# Side-chain swaps in a minibinder against a BioF2-like acetyltransferase domain

The target was a BioF2-like acetyltransferase domain-containing protein from Cytophagales.

Target sequence: MTPYVIVKQYNPQLWDIPVYAQPGFLFNEGTHLRQQEGGFHLITALNQVTRQAEARCALFTRAEQVVSPGAAPFGSVEFTKALPEAVLDGLVQTIQETAQESGLRTLRLVNYPHCYAPEQASRLADTLLAQGFRLIGADQNQFLPVGAGSFERAIDPSERRRLMKCRRAGFRFGHWECPAIDEVLSFLQTTRQQQGYRLTIQPERLTHLLATFPDQFPVFAVWDGDCLAALAVAVRVRADILYNFLPASHSDYRTYSPMVMLTDGLFAYCQHHQIRLLDLGISVDSDRQPKLSLMRFKRNLGALDSPKLVFEKAL

Starting binder sequence: SIERILRFLLRRFRRQSRAARQLLEFARRAYFRDPDGRTLIRIALKLYLQQNGGRGARVKRLLRRFSQ

Predicted structure:
Amino acid sequence: MTPYVIVKQYNPQLWDIPVYAQPGFLFNEGTHLRQQEGGFHLITALNQVTRQAEARCALFTRAEQVVSPGAAPFGSVEFTKALPEAVLDGLVQTIQETAQESGLRTLRLVNYPHCYAPEQASRLADTLLAQGFRLIGADQNQFLPVGAGSFERAIDPSERRRLMKCRRAGFRFGHWECPAIDEVLSFLQTTRQQQGYRLTIQPERLTHLLATFPDQFPVFAVWDGDCLAALAVAVRVRADILYNFLPASHSDYRTYSPMVMLTDGLFAYCQHHQIRLLDLGISVDSDRQPKLSLMRFKRNLGALDSPKLVFEKAL
Amino acid sequence: SIERILRFLLRRFRRQSRAARQLLEFARRAYFRDPDGRTLIRIALKLYLQQNGGRGARVKRLLRRFSQ
Repeated sequence: MTPYVIVKQYNPQLWDIPVYAQPGFLFNEGTHLRQQEGGFHLITALNQVTRQAEARCALFTRAEQVVSPGAAPFGSVEFTKALPEAVLDGLVQTIQETAQESGLRTLRLVNYPHCYAPEQASRLADTLLAQGFRLIGADQNQFLPVGAGSFERAIDPSERRRLMKCRRAGFRFGHWECPAIDEVLSFLQTTRQQQGYRLTIQPERLTHLLATFPDQFPVFAVWDGDCLAALAVAVRVRADILYNFLPASHSDYRTYSPMVMLTDGLFAYCQHHQIRLLDLGISVDSDRQPKLSLMRFKRNLGALDSPKLVFEKAL
Repeated sequence: SIERILRFLLRRFRRQSRAARQLLEFARRAYFRDPDGRTLIRIALKLYLQQNGGRGARVKRLLRRFSQ
């Protein structure tokens, strides 16, 4: 049986962070963790033979809670398929002990969407429940499995017609390499304002992410000549997963629905780059209420449902 | 059938946990497509037992069925 050791570090330097044994989630990488504000504890299960991490969790503090993630869409425990259950149990116990030392009232873990790794997500949920965590959230996440099949042939006929309308109008999809960050921000702000919303991420934070992680935050656009009809800031969450993080379309193009063309382009991009999953995210408003029309749109594009689980434990 | 089992569980969870109800709804939609549906049902059954102090002989029997 391969021996493991559980290692706890506080604010480790990049070179002191154990290398994860396989391609992992961006938000759990040392480069991403260290640019999040505030201190964090990093708890890892280290394989003593390979000297690689096979499980990891970063704990931050926010108000009166110990939380994972810090400044990311999810955190919690990422681990390899091969990790023994006893090691996962011990890691979760160490997470609780570390959180208890803070003196804060609760520990909250926001898991990655179940579809990212269904077996590991199930094992994690089992372990958390057995150790007294409560399930406090199961947000509806929608995603597109990416195979060799045609996106165009899989979508609802009405959306296929809108895709054809975009093509006949001469709209073009592209990966916007080296994007003008100010133009990206301006488009996102304008399109949110047109719908009565605001950009929830701080502009300086988004600028920093785009500048620091340009390969992991690709920008895509649909153009009508020189005019932006739609745009998305995506995140390469893992080598095989692309997350459509900040999609937007201009209201002047509503009758075309350039978002369909954008999604078609994202899907093709995933096929070309061996990305097996295009995550379309959760569909909630600023009050975290479901946006039913957005959910229907994603379903009409062929999206499947997957929960995004949130666990909490009193300390 | 599995549909009847899920409807039974949804009625039982109606006033206990919104999260558990949401999870069962996801499981119902996914069940016929892949093993994720069976996995989500297992998690929901464990949540039921957790919320009821480990009680529920019928639920324990169902959990064994979906764990194999």

All structures and binding effects described here were predicted by computation, and none was measured.

## 1. p.Tyr48Phe

The starting design served as the first reference. Its Tyr48, in helix 3, made no lasting contact with the target. With p.Tyr48Phe, predicted affinity stayed about where it was. Phe48 was equally uninvolved, suggesting that the hydroxyl contributed little to binding. The swap was not retained.

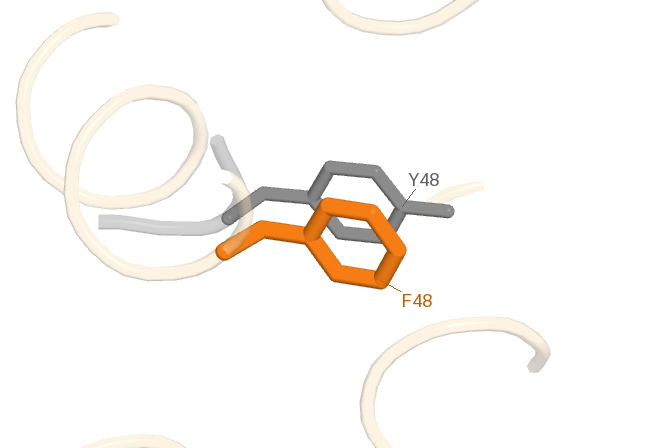
The p.Tyr48Phe swap, with the old side chain gray and the new one orange; target residues, blue in close-ups, were too distant to be drawn. Throughout, dashed lines are the polar contacts of just the one model drawn; the discussion ignores those that don't recur across predictions.

## 2. p.Gln50Met

Binder Gln50, in helix 3, hydrogen-bonded to the backbone of target Leu129 and Phe133. Relative to the reference, modelled binding deteriorated with p.Gln50Met, and the swap was dropped. The complex could not be modelled reliably, but methionine lacks the amide that formed those bonds, a plausible cause.

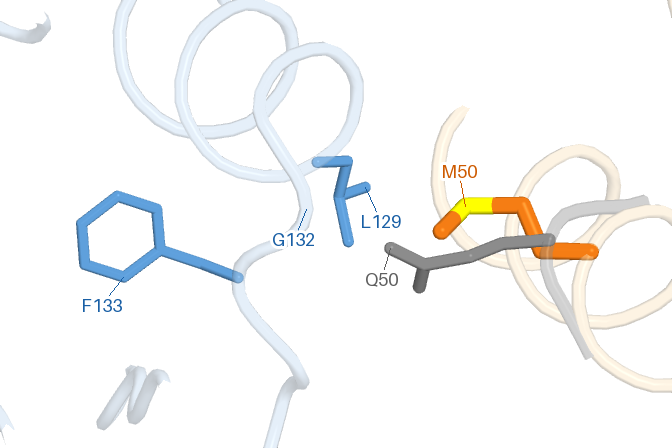
The p.Gln50Met swap beside target Leu129, Gly132 and Phe133.

## 3. p.Leu47Pro

Binder Leu47, in helix 3, rested against target Leu129 and Leu135. The p.Leu47Pro variant was predicted to bind far less avidly than the reference and was discarded. No dependable binding geometry emerged. Proline probably disturbed the helix while removing hydrophobic contact.

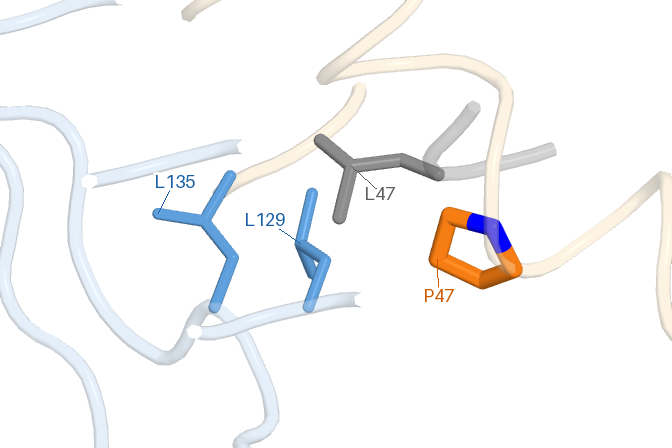
The p.Leu47Pro swap with target Leu129 and Leu135.

## 4. p.Gln22His

Binder Gln22, in helix 2, lay against Ala138 on a target strand. With p.Gln22His, computed affinity fell, so glutamine stayed. The binder's placement was too uncertain to assign contacts, although a rigid ring may have fitted less readily than flexible glutamine.

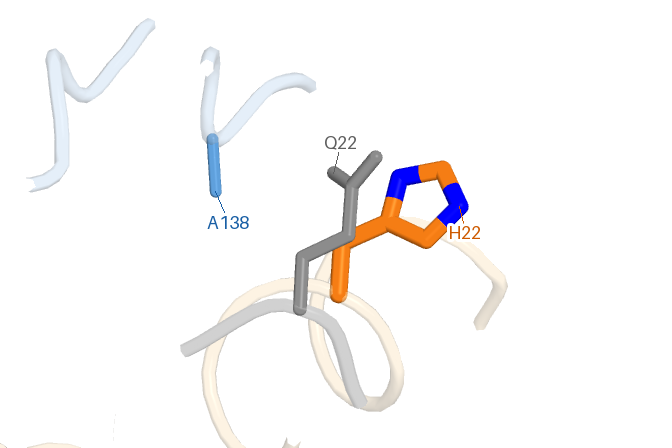
The p.Gln22His swap near target Ala138.

## 5. p.Leu40Tyr

Binder Leu40, in helix 3, touched target His114 and Pro307. Predicted binding improved with p.Leu40Tyr, and this variant became the reference. Tyr40 kept both partners, while binder Phe26 gained contacts with target Asp305 and Ser306. An aromatic face probably suited the histidine and proline rings better than leucine did.

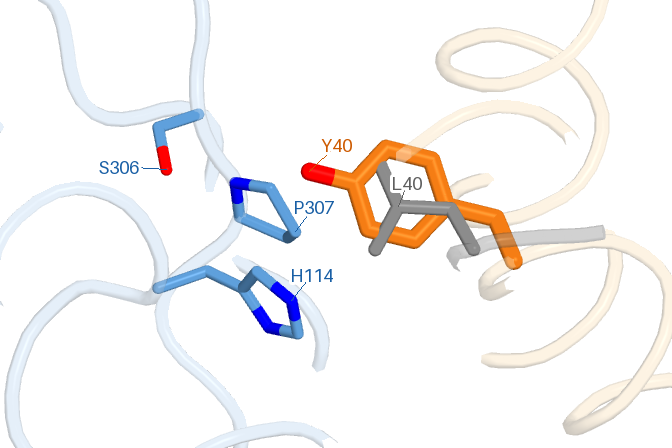
The p.Leu40Tyr swap with target His114, Ser306 and Pro307.

## 6. p.Gln22Ile

In the new reference, binder Gln22 both touched target Ala138 and hydrogen-bonded to its backbone. The p.Gln22Ile variant was expected to bind far less avidly and was set aside. Ile22 still reached Ala138 but could not form the bond. Together with the histidine result, this suggested a preference for a flexible, polar side chain beside the strand.

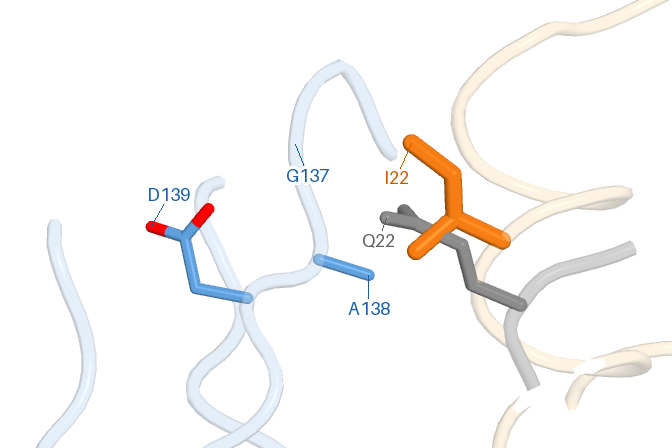
The p.Gln22Ile swap beside target Gly137, Ala138 and Asp139.

## 7. p.Phe26Ile

Binder Phe26, in helix 2, lay across target strand residues Asp139, Gln140, Asp305, Ser306 and Pro307. With p.Phe26Ile, predicted affinity rose sharply, and the swap was carried forward.

Ile26 kept these partners except Asp139. Binder Arg29 exchanged its salt bridge to target Asp305 for packing against Gln140 and Asp305, and binder Arg33 gained a hydrogen bond to the backbone of target Ala303. The smaller hydrophobic side chain may have let helix 2 and the following loop settle more favorably.

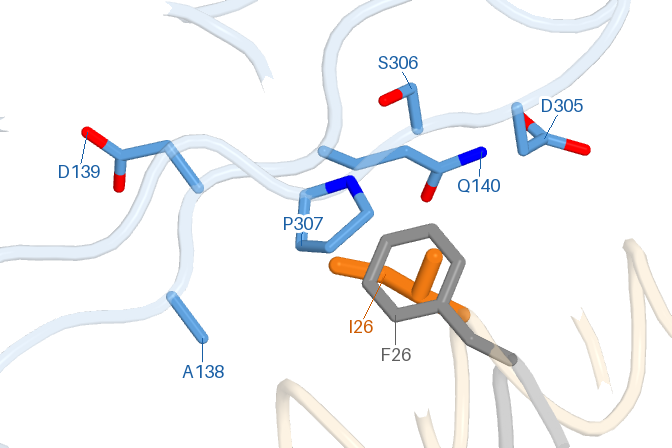
The p.Phe26Ile swap with target Ala138 to Gln140 and Asp305 to Pro307.

## 8. p.Thr39Asp

Binder Thr39, in helix 3, only grazed target His114 and Ser122. Relative to the reference, computed binding improved with p.Thr39Asp, and the swap was kept. Asp39 hydrogen-bonded to both residues, and binder Tyr40 gained contact with target Ser306. The carboxylate probably accepted bonds that threonine was poorly placed to make.

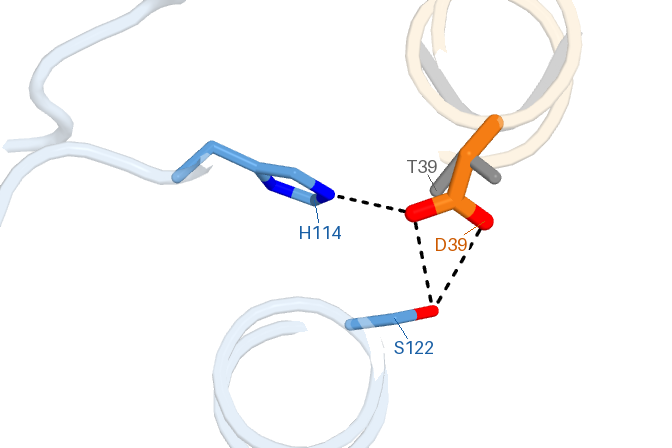
The p.Thr39Asp swap near target His114 and Ser122.

## 9. p.Gln50Ile

Binder Gln50 leaned on target Leu129 and still bonded to the backbone of Leu129 and Phe133. The p.Gln50Ile variant was predicted to bind much less avidly than the reference and was rejected. Ile50 touched Leu129 without either bond, and binder Lys46 lost its packing against target Asp126. As with methionine, hydrophobic bulk apparently could not replace the amide.

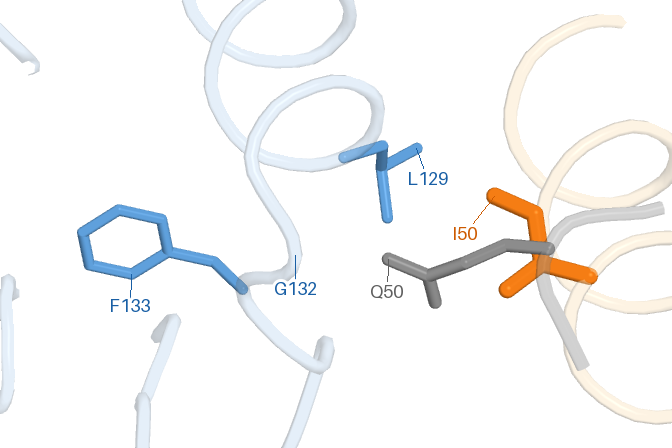
The p.Gln50Ile swap with target Leu129, Gly132 and Phe133.

## 10. p.Tyr40Leu

Binder Tyr40 contacted target His114, Ser306 and Pro307. With p.Tyr40Leu, a return to the starting residue, modelled affinity fell steeply, so tyrosine remained.

Leu40 kept only His114 and Pro307. Binder Gln22 and Arg33 lost their hydrogen bonds to the target backbone, and binder Arg29 no longer packed against target Gln140. These distant changes suggested that the ring helped seat the whole binder.

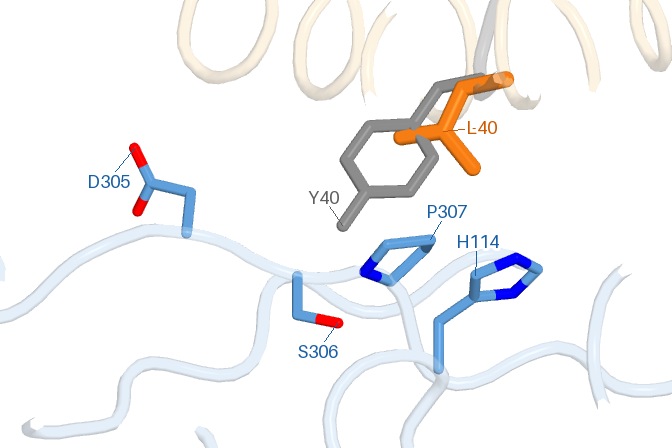
The p.Tyr40Leu swap beside target His114 and Asp305 to Pro307.

## 11. p.Leu47Val

In the reference, binder Leu47 packed only against target Leu135. Predicted binding improved with p.Leu47Val, which became part of the reference.

Val47 touched both Leu129 and Leu135, and binder Leu23 also reached Leu135. The compact side chain probably fitted this hydrophobic patch better, without the backbone disruption expected of proline. The gain came although binder Gln22 lost its hydrogen bond and binder Ile26 and Arg29 stopped packing against target Asp305.

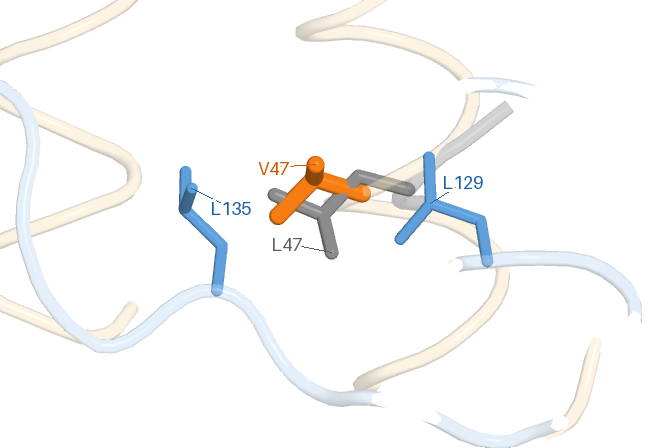
The p.Leu47Val swap with target Leu129 and Leu135.

## 12. p.Ala19Asp

Binder Ala19, in helix 2, sat against target Leu135, Ile136 and Gly137. The p.Ala19Asp variant was expected to bind about as well as the reference and was not adopted. Asp19 kept the same neighbors, though binder Ile26 lost contact with target Ala138. The added charge may have stayed exposed to solvent.

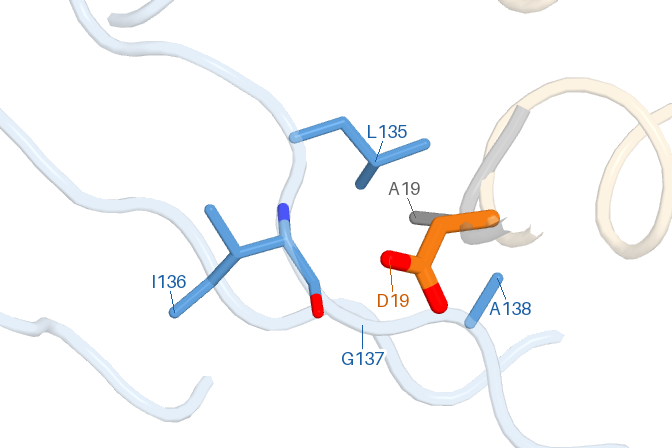
The p.Ala19Asp swap alongside target Leu135 to Ala138.

## 13. p.Gln51Asn

Binder Gln51, in helix 3, made only glancing contact with target Leu135. With p.Gln51Asn, computed affinity held roughly steady, and the reference stood. Hydrogen bonds formed from binder Asn51 to target Arg134 and from binder Asp39 to target His114, while binder Lys46 lost packing against target Asp126. The changes may have offset one another, or the bonds may have been worth little in competition with water.

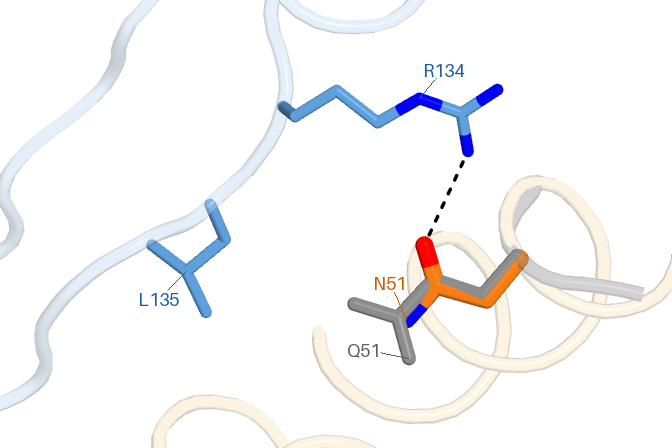
The p.Gln51Asn swap near target Arg134 and Leu135.

## 14. p.Ile26Pro

Binder Ile26 contacted target Ala138, Gln140, Ser306 and Pro307. Relative to the reference, predicted binding deteriorated severely with p.Ile26Pro, and isoleucine was retained.

Pro26 touched only Gln140 and Asp305. Binder Leu23, Arg29 and Arg33 lost interactions with target Leu135, Gln140 and Ala303, respectively, and new polar contacts from binder Gln22 and Arg29 did not compensate. Proline probably distorted helix 2 and covered the strands poorly.

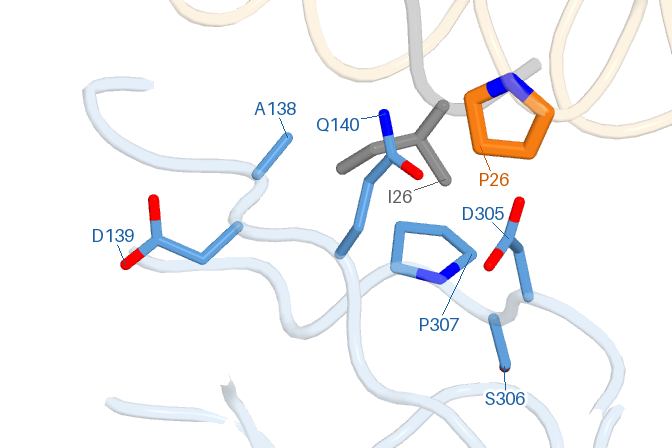
The p.Ile26Pro swap with target Ala138 to Gln140 and Asp305 to Pro307.

## 15. p.Gln51Gly

Binder Gln51 still merely brushed target Leu135. The p.Gln51Gly variant was modelled to bind about as well as the reference, which remained in place. Gly51 had no persistent target partner, while binder Asp39 gained a hydrogen bond to target His114. The side chain at position 51 thus appeared dispensable.

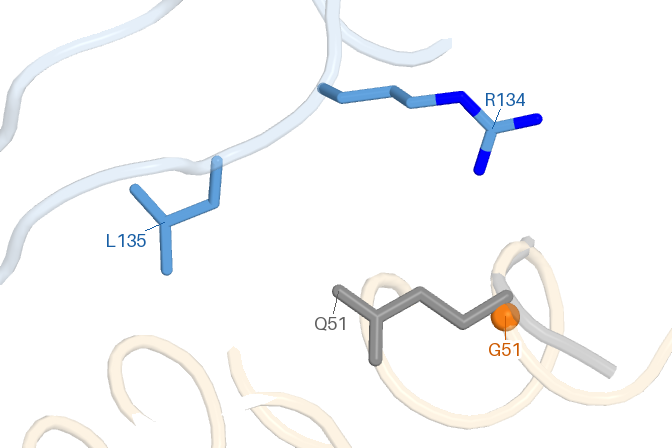
The p.Gln51Gly swap beside target Arg134 and Leu135.

## 16. p.Ala19Pro

Binder Ala19 faced the target strand from Leu135 to Gly137. With p.Ala19Pro, predicted affinity was essentially unchanged, and alanine stayed. Pro19 preserved those contacts. It probably lay early enough in helix 2 for proline's missing backbone hydrogen to matter little.

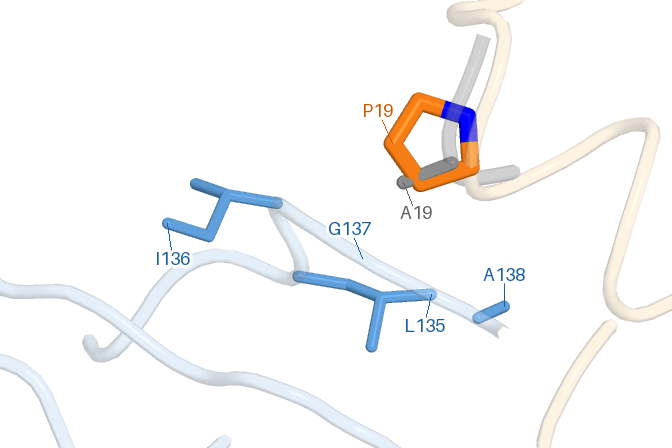
The p.Ala19Pro swap with target Leu135 to Ala138.

## 17. p.Tyr40His

Binder Tyr40 rested against target His114, Ser306 and Pro307. Computed binding persisted about unchanged with p.Tyr40His, and the reference was kept. His40 touched only His114 and Pro307, as leucine had, so the contacts alone did not explain their different outcomes. A flat aromatic ring seemed more important than the hydroxyl or the Ser306 contact.

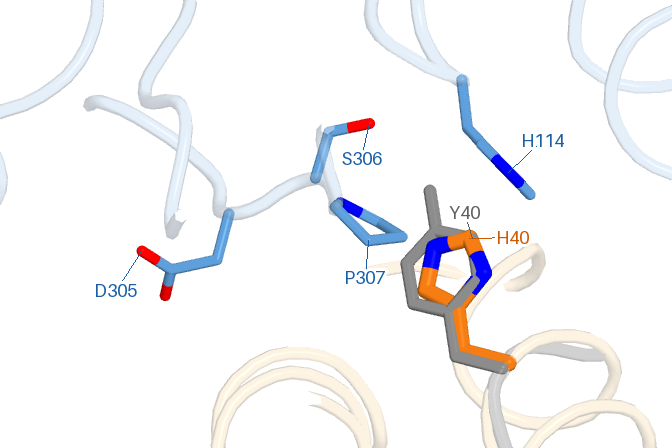
The p.Tyr40His swap near target His114 and Asp305 to Pro307.

## Final design and target preferences

The best design carried p.Phe26Ile/p.Thr39Asp/p.Leu40Tyr/p.Leu47Val. It was predicted to bind far better than the starting design, with a confidently modelled interface.

Final binder sequence: SIERILRFLLRRFRRQSRAARQLLEIARRAYFRDPDGRDYIRIALKVYLQQNGGRGARVKRLLRRFSQ

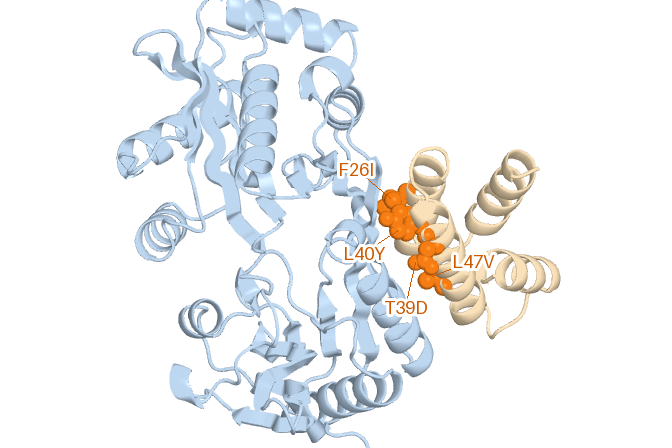
The whole final complex, with the target pale blue, the binder pale orange and the side chains that differ from the start as orange spheres.

The predictions favored a binder that laid helices 2 and 3 against the target with well-fitted packing side chains. These were isoleucine rather than bulkier phenylalanine at position 26, an aromatic ring at 40 against target His114 and Pro307, and compact valine at 47 against target Leu129 and Leu135.

They also favored polar binder residues around that packing: Gln22 beside target Ala138, Asp39 near target His114 and Ser122, and Gln50 bonded to the backbone of target Leu129 and Phe133. Binder Arg42 and Lys46 formed salt bridges with target Asp126, but neither was varied. Binder positions 19, 48 and 51 tolerated the swaps tried without benefit.

The changes to avoid, according to the predictions, were proline at 26 or 47, leucine at 40, histidine or isoleucine at 22, and hydrophobic replacements for Gln50.